Researcher: The target is a CHC2 zinc finger domain-containing protein from Paenibacillus, and its site is chemically mixed. Greasy and aromatic side chains line one stretch, while acids, arginines and lysines crowd the edges. How does a small helical binder satisfy both?

Modeller: Mostly with one long helix, whose side chains must each suit the patch they face. Everything here, structures and binding outcomes alike, comes from computation; nothing has been measured in a laboratory.

Researcher: Here are the two chains, each numbered from its first residue.

Target: MLPNIVDIAEQHGLIVDASSRFRKEVKCKCPFCHEDSKPNKQRKYYLSLNSKDQVFKCWFCGEKGGVFRFISLLEHVDEKDIVQRYRKRNIIHPAEQLNRNQRHLLRQSLGGGSDPDWRRMRERDMAYYKRSLEWLWREWNAFIEHEKQQAYFWLLLGIKTWKYEKYVEHIRQREKQIEVPLLQYVCTMYSLAERPTWTNEVEESVDRMLTEIQMSEMNELRLKGG

Starting binder, a minibinder: MSEKLEEKFVDYIAYRYEFNFAVDQFARAFEHELDNFRYENGRPPSEDEILEIAIPVLQKLIERERELRRQYREIKRILYS

Co-folded model of the target and the binder:
């Protein structure tokens, strides 16, 4: 599977223009020429990453290419070796990287059951083993997306109720349990000028809740003659 | 009182997210159980066996929906008491 060029940039610590992070055209400081890192260039981002086409180009130095060339230049490793690295990684399914705790948590989410003997399954029926890994990976990604949405709910609660430590602690505890950086993700998401559509649904839920509570309090005061 | 009501609302909305996720899981969980049947038995399940596989999955979903309704009724009781 082709690695995502924006993820690669972040994994290598490139400075990304936060306002562009979720757009088709993602802007970064160029790690090759560094011309946009000079003192008078604070707002300049010369490296363009096209998240749809999975290519890059620096508009100052002209360096350009696909994802494997991008990694090759960042790591100073021959592109042929990068291609071979990702060919080998594609043989190892990403679901095989899930630890016992993460698999256990996922099985609990599905209502329990025994963890299968993955080694025996692989030896007995490779096709079923591969389908089971694909299923496990799809379920894990759905689980993590659900967890991110719920963590965003807790973040908004903390902000809008002025009870930050109370509700953010839920995010910290869950992040520790599932071993995924939930708090970092949702804080970054909250700081964006334009956010994914699902964040609107979460905000509406928080706002409706707060409105219902406020209306209930006003009605109690009116009935008490206050 | 408003802190107690807030806690009830928070629990309800969190559980609603859990329920919505369970609905999303249903089709994938069912497909996996059918594939597991083929792996364990060397044949696809019969129509009766498909129903036997589906019923426990649906029962868990129904139980979660009932709990969601119970929590909502509790909130309404507090709001209109």
């Amino acid at each position: 599977m082709l690695p995502n060029i924006v993820d690669i940039a972040e994994q290598h610590g490139l400075i990304v223009d936060a306002s562009s992070r979720f757009r088709k055209e993602v802007k970064c400081k160029c790690p090759f020429c560094h011309e946009d890192s000079k003192p008078n260039k604070q707002r300049k981002y010369y490296l363009s990453l096209n998240s749809k086409d999975q290519v890059f180009k620096c508009w100052f130095c002209g360096e350009k290419g696909g994802v494997f060339r991008f990694i090759s230049l960042l790591e100073h490793v021959d592109e042929k070796d990068i291609v071979q690295r990702y060919r080998k990684r594609n043989i190892i399914h990403p679901a095989e990287q899930l630890n016992r705790n993460q698999r256990h948590l996922l099985r609990q989410s599905l209502g329990g059951g025994s963890d299968p003997d993955w080694r025996r399954m692989r030896e007995r029926d490779m096709a079923y083993y591969k389908r089971s890994l694909e299923w496990l990976w799809r379920e894990w990604n759905a689980f993590i997306e659900h967890e991110k949405q719920q963590a965003y709910f807790w973040l908004l609660l903390g902000i809008k109720t002025w009870k930050y430590e109370k509700y953010v602690e839920h995010i910290r505890q869950r992040e520790k349990q599932i071993e995924v950086p939930l708090l970092q993700y949702v804080c970054t998401m909250y700081s964006l000028a334009e956010r994914p559509t699902w964040t609107n649904e979460v905000e509406e839920s928080v706002d409706r809740m707060l409105t219902e509570i406020q209306m209930s309090e006003m009605n109690e005061l009116r009935l008490k003659g206050g | 009182m408003s802190e107690k009501l807030e806690e009830k609302f928070v629990d309800y909305i969190a559980y609603r997210y859990e329920f919505n996720f369970a609905v999303d899981q249903f089709a994938r969980a069912f497909e996996h159980e059918l594939d597991n049947f083929r792996y364990e038995n060397g044949r696809p399940p019969s129509e009766d066996e498909i129903l036997e596989i589906a019923i426990p999955v649906l029962q868990k979903l129904i139980e979660r929906e009932r709990e969601l309704r119970r929590q909502y009724r509790e909130i309404k009781r507090i709001l209109y008491s």

Modeller: Helix 1 of the binder does nearly all the work. Near its start, E3, E6 and E7 pair with the target's K163 and K166. In the middle, V10, I13 and Y17 rest against the target's F153, and F21 reaches A142, F143 and H146. Further along, R28 pairs with the target's E139, D35 with R131, and Y39 lies against M121, R124, D125 and Y128. From helix 2, K60 bonds to the backbone of G111.

Researcher: Trial 1 makes A14L/Y17W/A22R, all on helix 1. What is the prediction?

Modeller: The trio is a better predicted binder, so all three changes carry forward. A14 offers the target only a backbone H-bond to Q150; L14 instead lies against Q150, F153 and W154. Y17 touches Q150 and F153, whereas W17 covers Q149, F153, V202 and S205. A22 has no steady contact, but R22 H-bonds to S109, both side chain and backbone. The likely gain is extra nonpolar contact around F153, though no variant separates the three.

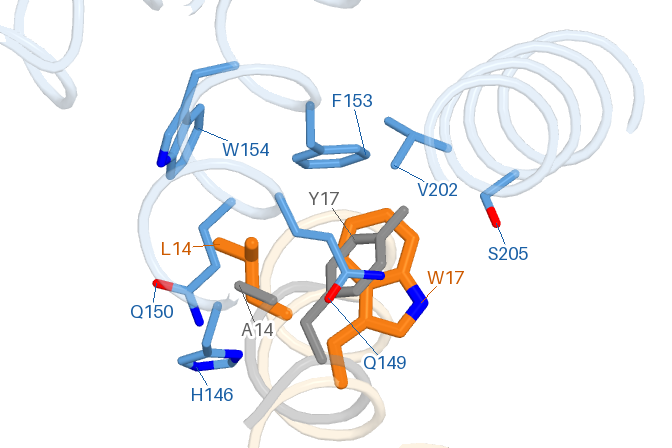
Close-up of A14L and Y17W, with the old side chains in gray, the new ones in orange and target residues including Q150, F153 and W154 in blue. Only one of the repeated predictions is pictured each time, with dashes for its possible hydrogen bonds; the text goes by what most predictions agree on, which may be fewer bonds.

Researcher: Trial 2 puts E6A/I13L/F21L into the current lead. Does it help?

Modeller: No, the modelled interface deteriorates badly, and the lead stays as it is. E6 pairs with the target's K163, H-bonds to Y167 and touches I213; A6 reaches nothing steadily. I13 sits on F153 and M209, but L13 only grazes Q150. F21 loses its contacts with A142, F143 and H146 when it becomes L. The whole pose shifts too. Lost nonpolar contact is a plausible cause, but the blame can't be divided among the three.

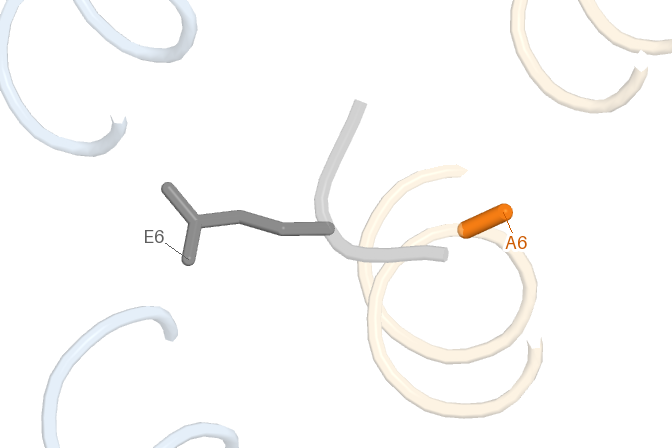
Close-up of E6A, with the old binder laid onto the new pose and no target residue near enough to be drawn.

Researcher: Trial 3 is L14N/R28K. One change swaps a greasy side chain for a polar one; the other keeps a positive charge.

Modeller: This pair is expected to hurt, and by a large margin, so neither change is kept. L14 rests on the target's Q150, F153 and W154, while N14 keeps only a backbone H-bond to Q150. R28 pairs with E139 and also lies against R138, a like charge; K28 merely skims W135 and E139. A polar N is probably a poor match for the F153 and W154 surface, but R28K may contribute.

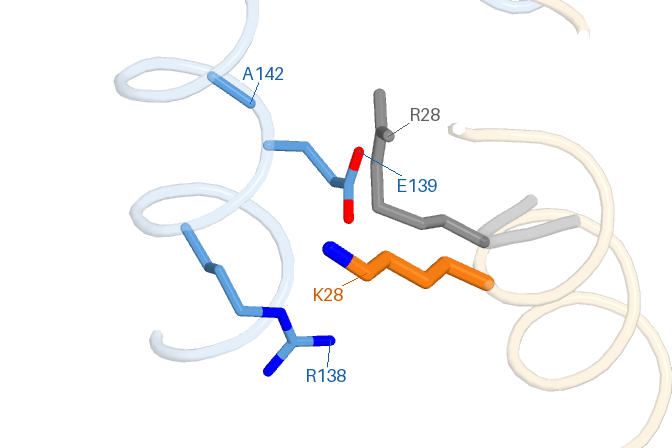
Close-up of R28K beside the target's R138, E139 and A142.

Researcher: Trial 4 returns to two earlier positions with E6S/I13V.

Modeller: It is a far poorer predicted binder, and the current lead stands. S6 finds no steady partner in place of E6's contacts with K163, Y167 and I213. V13 still touches F153 but lets go of M209. The pose moves again, and the binder's E3 loses its salt bridge with K166. The shorter side chains probably leave this stretch of helix poorly held, though the trial doesn't say which matters more.

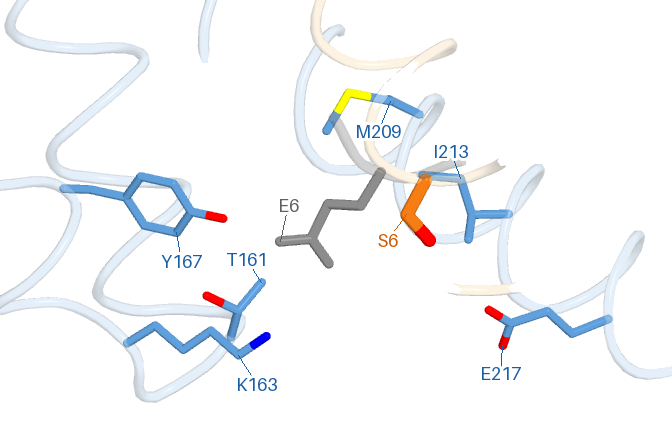
Close-up of E6S, with target residues including K163, Y167, M209 and I213.

Researcher: And trial 5, E6L/F9Y, one turn of helix apart?

Modeller: The modelled interface improves, and both changes join the lead. L6 gives up E6's salt bridge with K163 and H-bond to Y167, and lies against the target's M209 and I213 instead. Y9 keeps F9's contacts with M209, E212 and I213 and adds an H-bond to E212. M1 also settles onto L210, I213 and E217, while S2 and K60 lose their H-bonds. A greasy side chain at position 6 plausibly suits M209 and I213, but F9Y shares the credit.

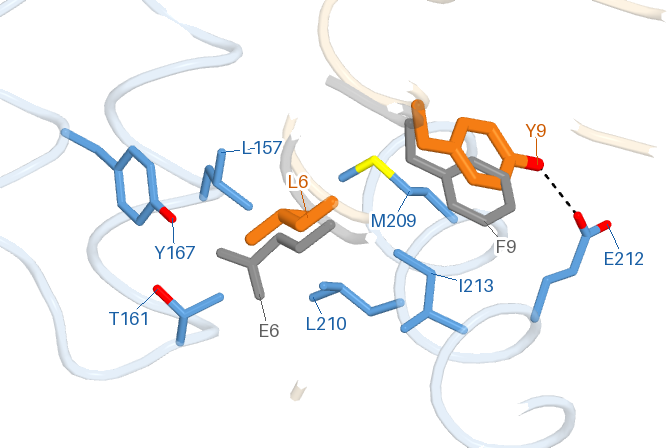
Close-up of E6L and F9Y, with target residues including M209, E212 and I213.

Researcher: Trial 6 is I13A/L14A/R22H, working from that new lead.

Modeller: The prediction falls sharply, and the lead is unchanged. I13 touches both F153 and M209, while A13 keeps only F153. L14 covers Q150, F153 and W154; A14 hardly meets Q150. H22 still H-bonds to the backbone of S109 but loses the bond to its side chain. The probable cause is the nonpolar surface trimmed from neighbouring positions 13 and 14, although the three changes are not tested apart.

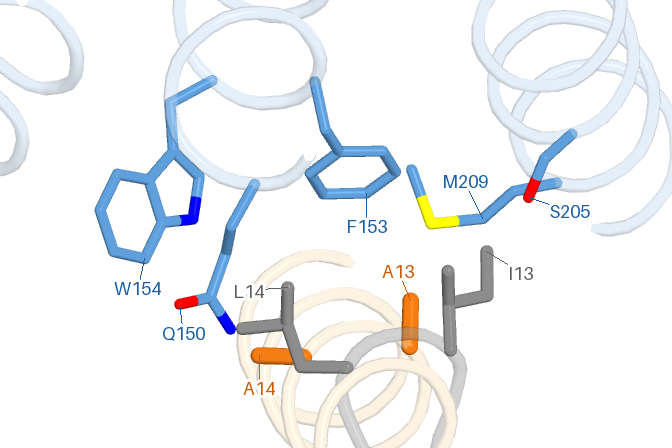
Close-up of I13A and L14A, with target residues including F153, W154 and M209.

Researcher: What about a bulkier, aromatic side chain at 14? Trial 7 is L14F/R16Q/D35G.

Modeller: It is a poorer predicted binder, and nothing carries over. F14 meets the same three target residues as L14, so the contacts show no clear fault there. R16 has only a marginal touch on S205, and Q16 has none. D35 pairs with the target's R131 and lies against Y128; G35 keeps just a backbone H-bond to Y128. Losing that acid opposite R131 may be part of the cost, but the trial can't prove it.

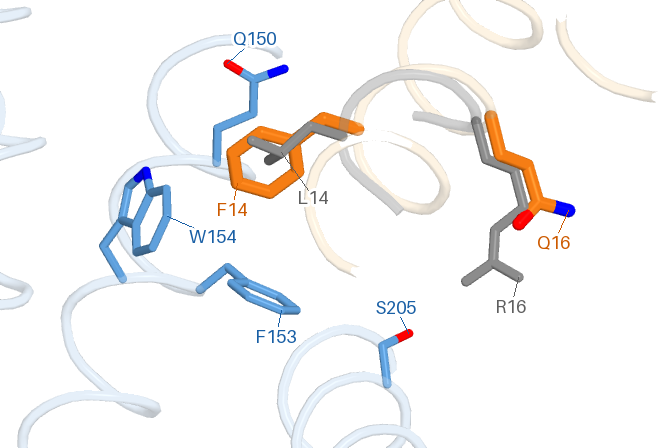
Close-up of L14F and R16Q near the target's Q150, F153, W154 and S205.

Researcher: Trial 8 takes R16I/R28Q, two arginines made neutral.

Modeller: The pair is expected to hurt, though not drastically, and the lead remains. I16 finds no steady target contact, much as R16 barely has one. Q28 drops the salt bridge with E139 but stays against R138 and gains W135. Nearby, the binder's H32 picks up an H-bond to E139. These contacts don't clearly explain the loss, or show which change causes it.

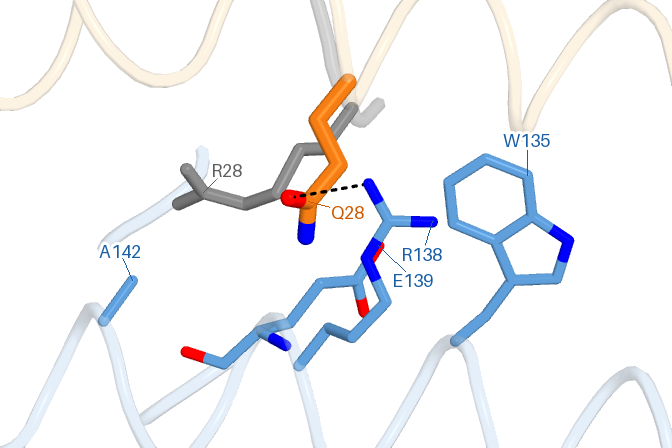
Close-up of R28Q beside the target's W135, R138, E139 and A142.

Researcher: Two other arginines change in trial 9, R22I/R38Q.

Modeller: The prediction hardly moves, so the lead is kept. I22 loses R22's H-bonds to S109 and has no steady contact of its own. Q38 likewise gives up a salt bridge with the target's D125. R38 also sits near R131, a like charge, so its attraction and repulsion may roughly cancel. Elsewhere, the binder's Q25 and F26 gain contacts with S109 and L110.

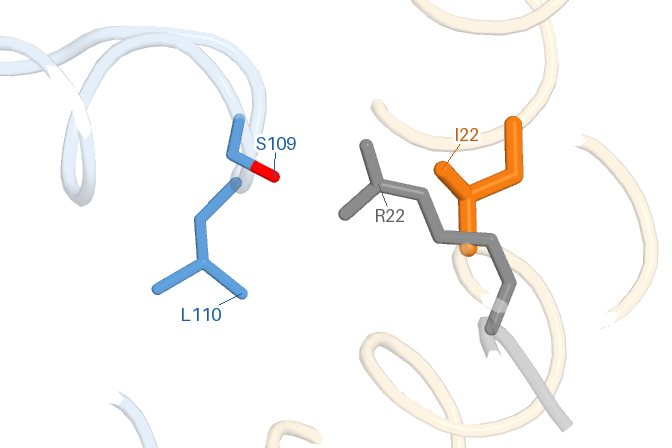
Close-up of R22I beside the target's S109 and L110.

Researcher: Trial 10, W17T/Y39M, removes two aromatic side chains at once.

Modeller: It makes no real difference to predicted binding, and neither change is adopted. W17 touches Q149, F153, V202 and S205, yet T17 only brushes H146. Y39 covers M121, R124, D125 and Y128, while M39 lies against R131 alone. On contacts, a loss would seem natural; they don't explain why the prediction holds up.

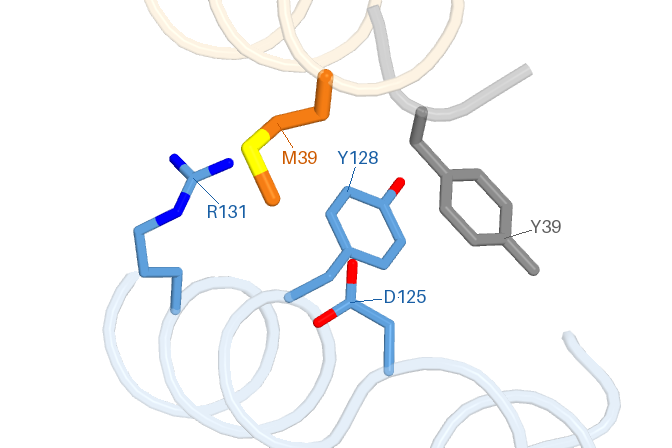
Close-up of Y39M, with the old binder laid onto the new pose and the target's D125, Y128 and R131 drawn.

Researcher: Then a larger aromatic at 39: trial 11 is R22Q/Y39W.

Modeller: The result is level with the current lead, which stays. W39 keeps all of Y39's target contacts, adds R120 and H-bonds to D125. Q22, however, only grazes S109, and the binder's D35 and R38 lose their salt bridges with R131 and D125. Those gains and losses may offset each other.

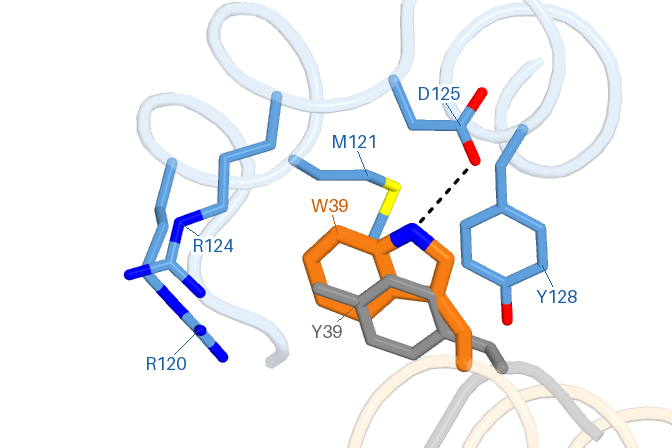
Close-up of Y39W, with target residues including R120, M121, D125 and Y128.

Researcher: Trial 12 is L5I/Q25M/R28E, which reverses the charge at 28.

Modeller: Predicted binding is about the same, so the lead doesn't change. I5 stays on the target's I213, as L5 does. M25 keeps Q25's contact with L110 and adds E139 and A142. E28 exchanges the salt bridge with E139 for one with R138. With both charges close by on the target, either sign at 28 can find a partner, which may be why the reversal costs little.

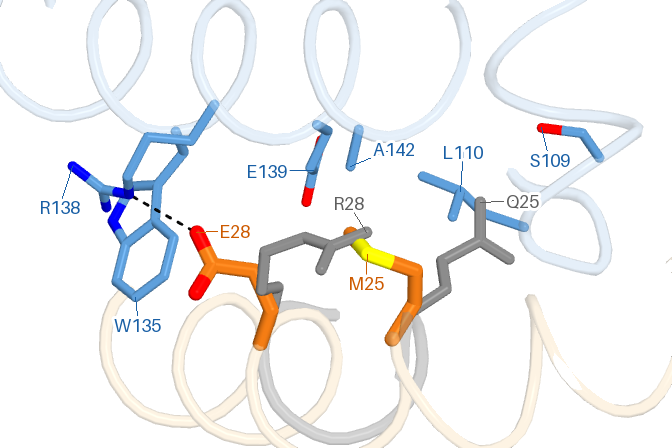
Close-up of Q25M and R28E, with target residues including L110, R138 and E139.

Researcher: Trial 13 is R28S/A29V. Position 28 now gets a small, neutral side chain.

Modeller: This is a better predicted binder, and the lead now carries both changes. S28 gives up the salt bridge with E139 but H-bonds to W135 and E139, with a further backbone H-bond to W135. A29 barely meets the target, whereas V29 lies against L110. The binder's F21 also gains S109 and L110. The added nonpolar contact at L110 may help, but the two changes come as a pair and neither can claim the result.

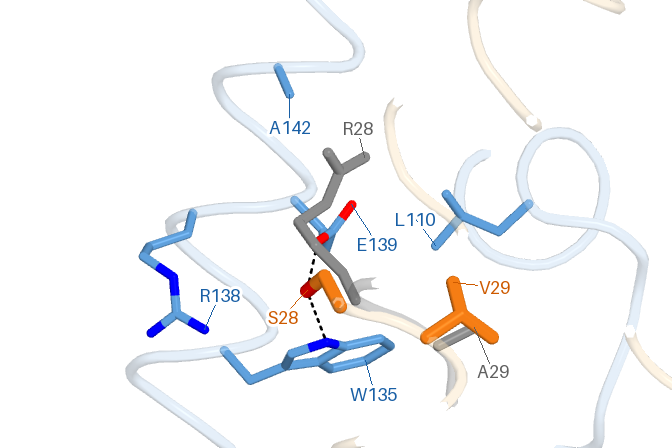
Close-up of R28S and A29V, with target residues including L110, W135 and E139.

Researcher: Trial 14 adds bulk with V10I/E18F.

Modeller: No meaningful shift appears, and the lead holds. I10 keeps V10's contacts with F153, W154 and M209 and reaches L157 as well. F18 meets S109 and H146, where E18 has only fleeting contact. R22 loses its bond to the backbone of Q108, which may offset some of that added contact.

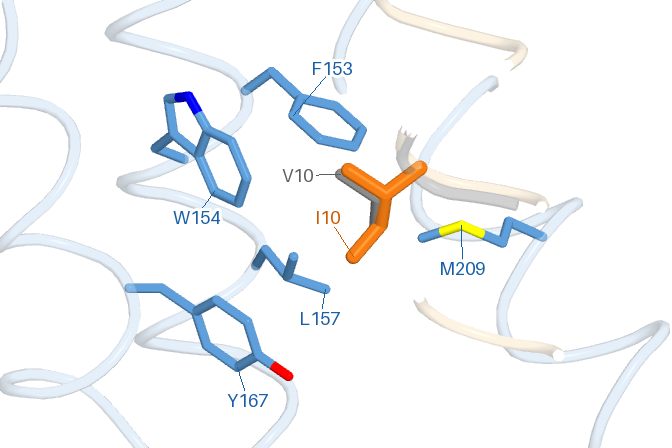
Close-up of V10I, with target residues including F153, W154, L157 and M209.

Researcher: Does the hydroxyl at 39 matter? Trial 15 is L5M/Y39F.

Modeller: Predicted binding is essentially unchanged, and the lead stays put. F39 retains every target contact of Y39 and adds R120; M5 still rests on I213. Y39 makes no H-bond to the target in the model, so losing its hydroxyl plausibly costs little.

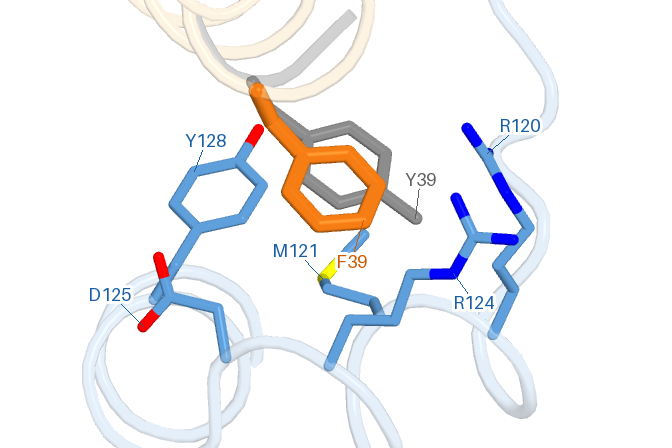
Close-up of Y39F, with target residues including M121, R124, D125 and Y128.

Researcher: Trial 16 repeats V10I, now with I78L on helix 2.

Modeller: Again the prediction is flat, and neither change is taken up. I10 adds L157 to V10's contacts, as before. Both I78 and L78 only skim the target's S216, so that swap has little to alter.

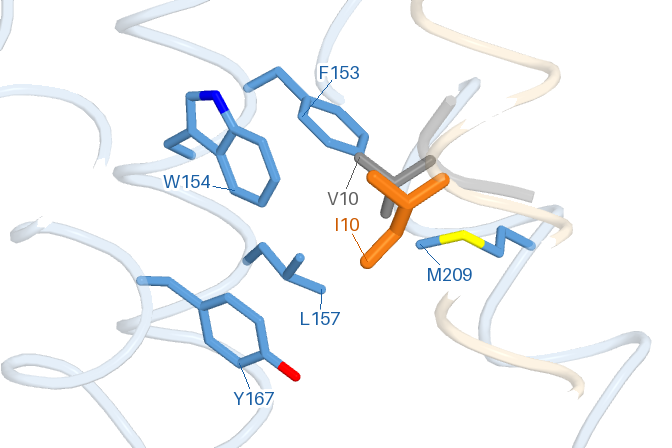
Close-up of V10I, with the target's F153, W154, L157, Y167 and M209.

Researcher: So which design ends up best?

Modeller: The lead set in trial 13, predicted to bind far better than the start. It carries E6L/F9Y/A14L/Y17W/A22R/R28S/A29V.

Final binder: MSEKLLEKYVDYILYRWEFNFRVDQFASVFEHELDNFRYENGRPPSEDEILEIAIPVLQKLIERERELRRQYREIKRILYS

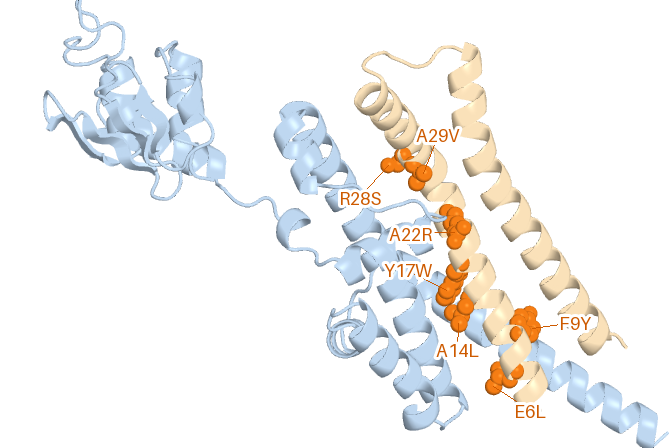
The whole final complex, with the target in pale blue, the binder in pale orange and the side chains that differ from the start as orange spheres.

Researcher: What does this target want from a binder, then?

Modeller: The predictions favor a greasy core on helix 1. Keep I at 13, facing F153 and M209: L, V and A there all appear in trials that fall badly, though always beside other changes. Keep L at 14, against F153 and W154. N and A come with large losses and F with a smaller one, again never alone. F21 also looks worth keeping, since its one replacement, L, sits in a losing trio.

At position 6, L suits M209 and I213 and arrives in a gain, with Y9 bonding to E212 beside it; A and S appear only in losing pairs or trios. At 28 and 29, S with V is the favored pair. E at 28 is neutral in its trial, while K and Q sit in losing ones, so a positive charge isn't required there.

Other positions are more forgiving. Y39 gives way to M, W or F, and V10 to I, without a predicted change. W17 and R22 arrive in a gain, yet W17T, R22I and R22Q each sit in a neutral trial, so their own value is uncertain. D35, facing R131, is best left alone, because G appears only in a losing trial.

Above all, avoid shortening or adding polarity to the side chains that face F153, W154 and M209. Whether any of these designs binds in reality remains unknown.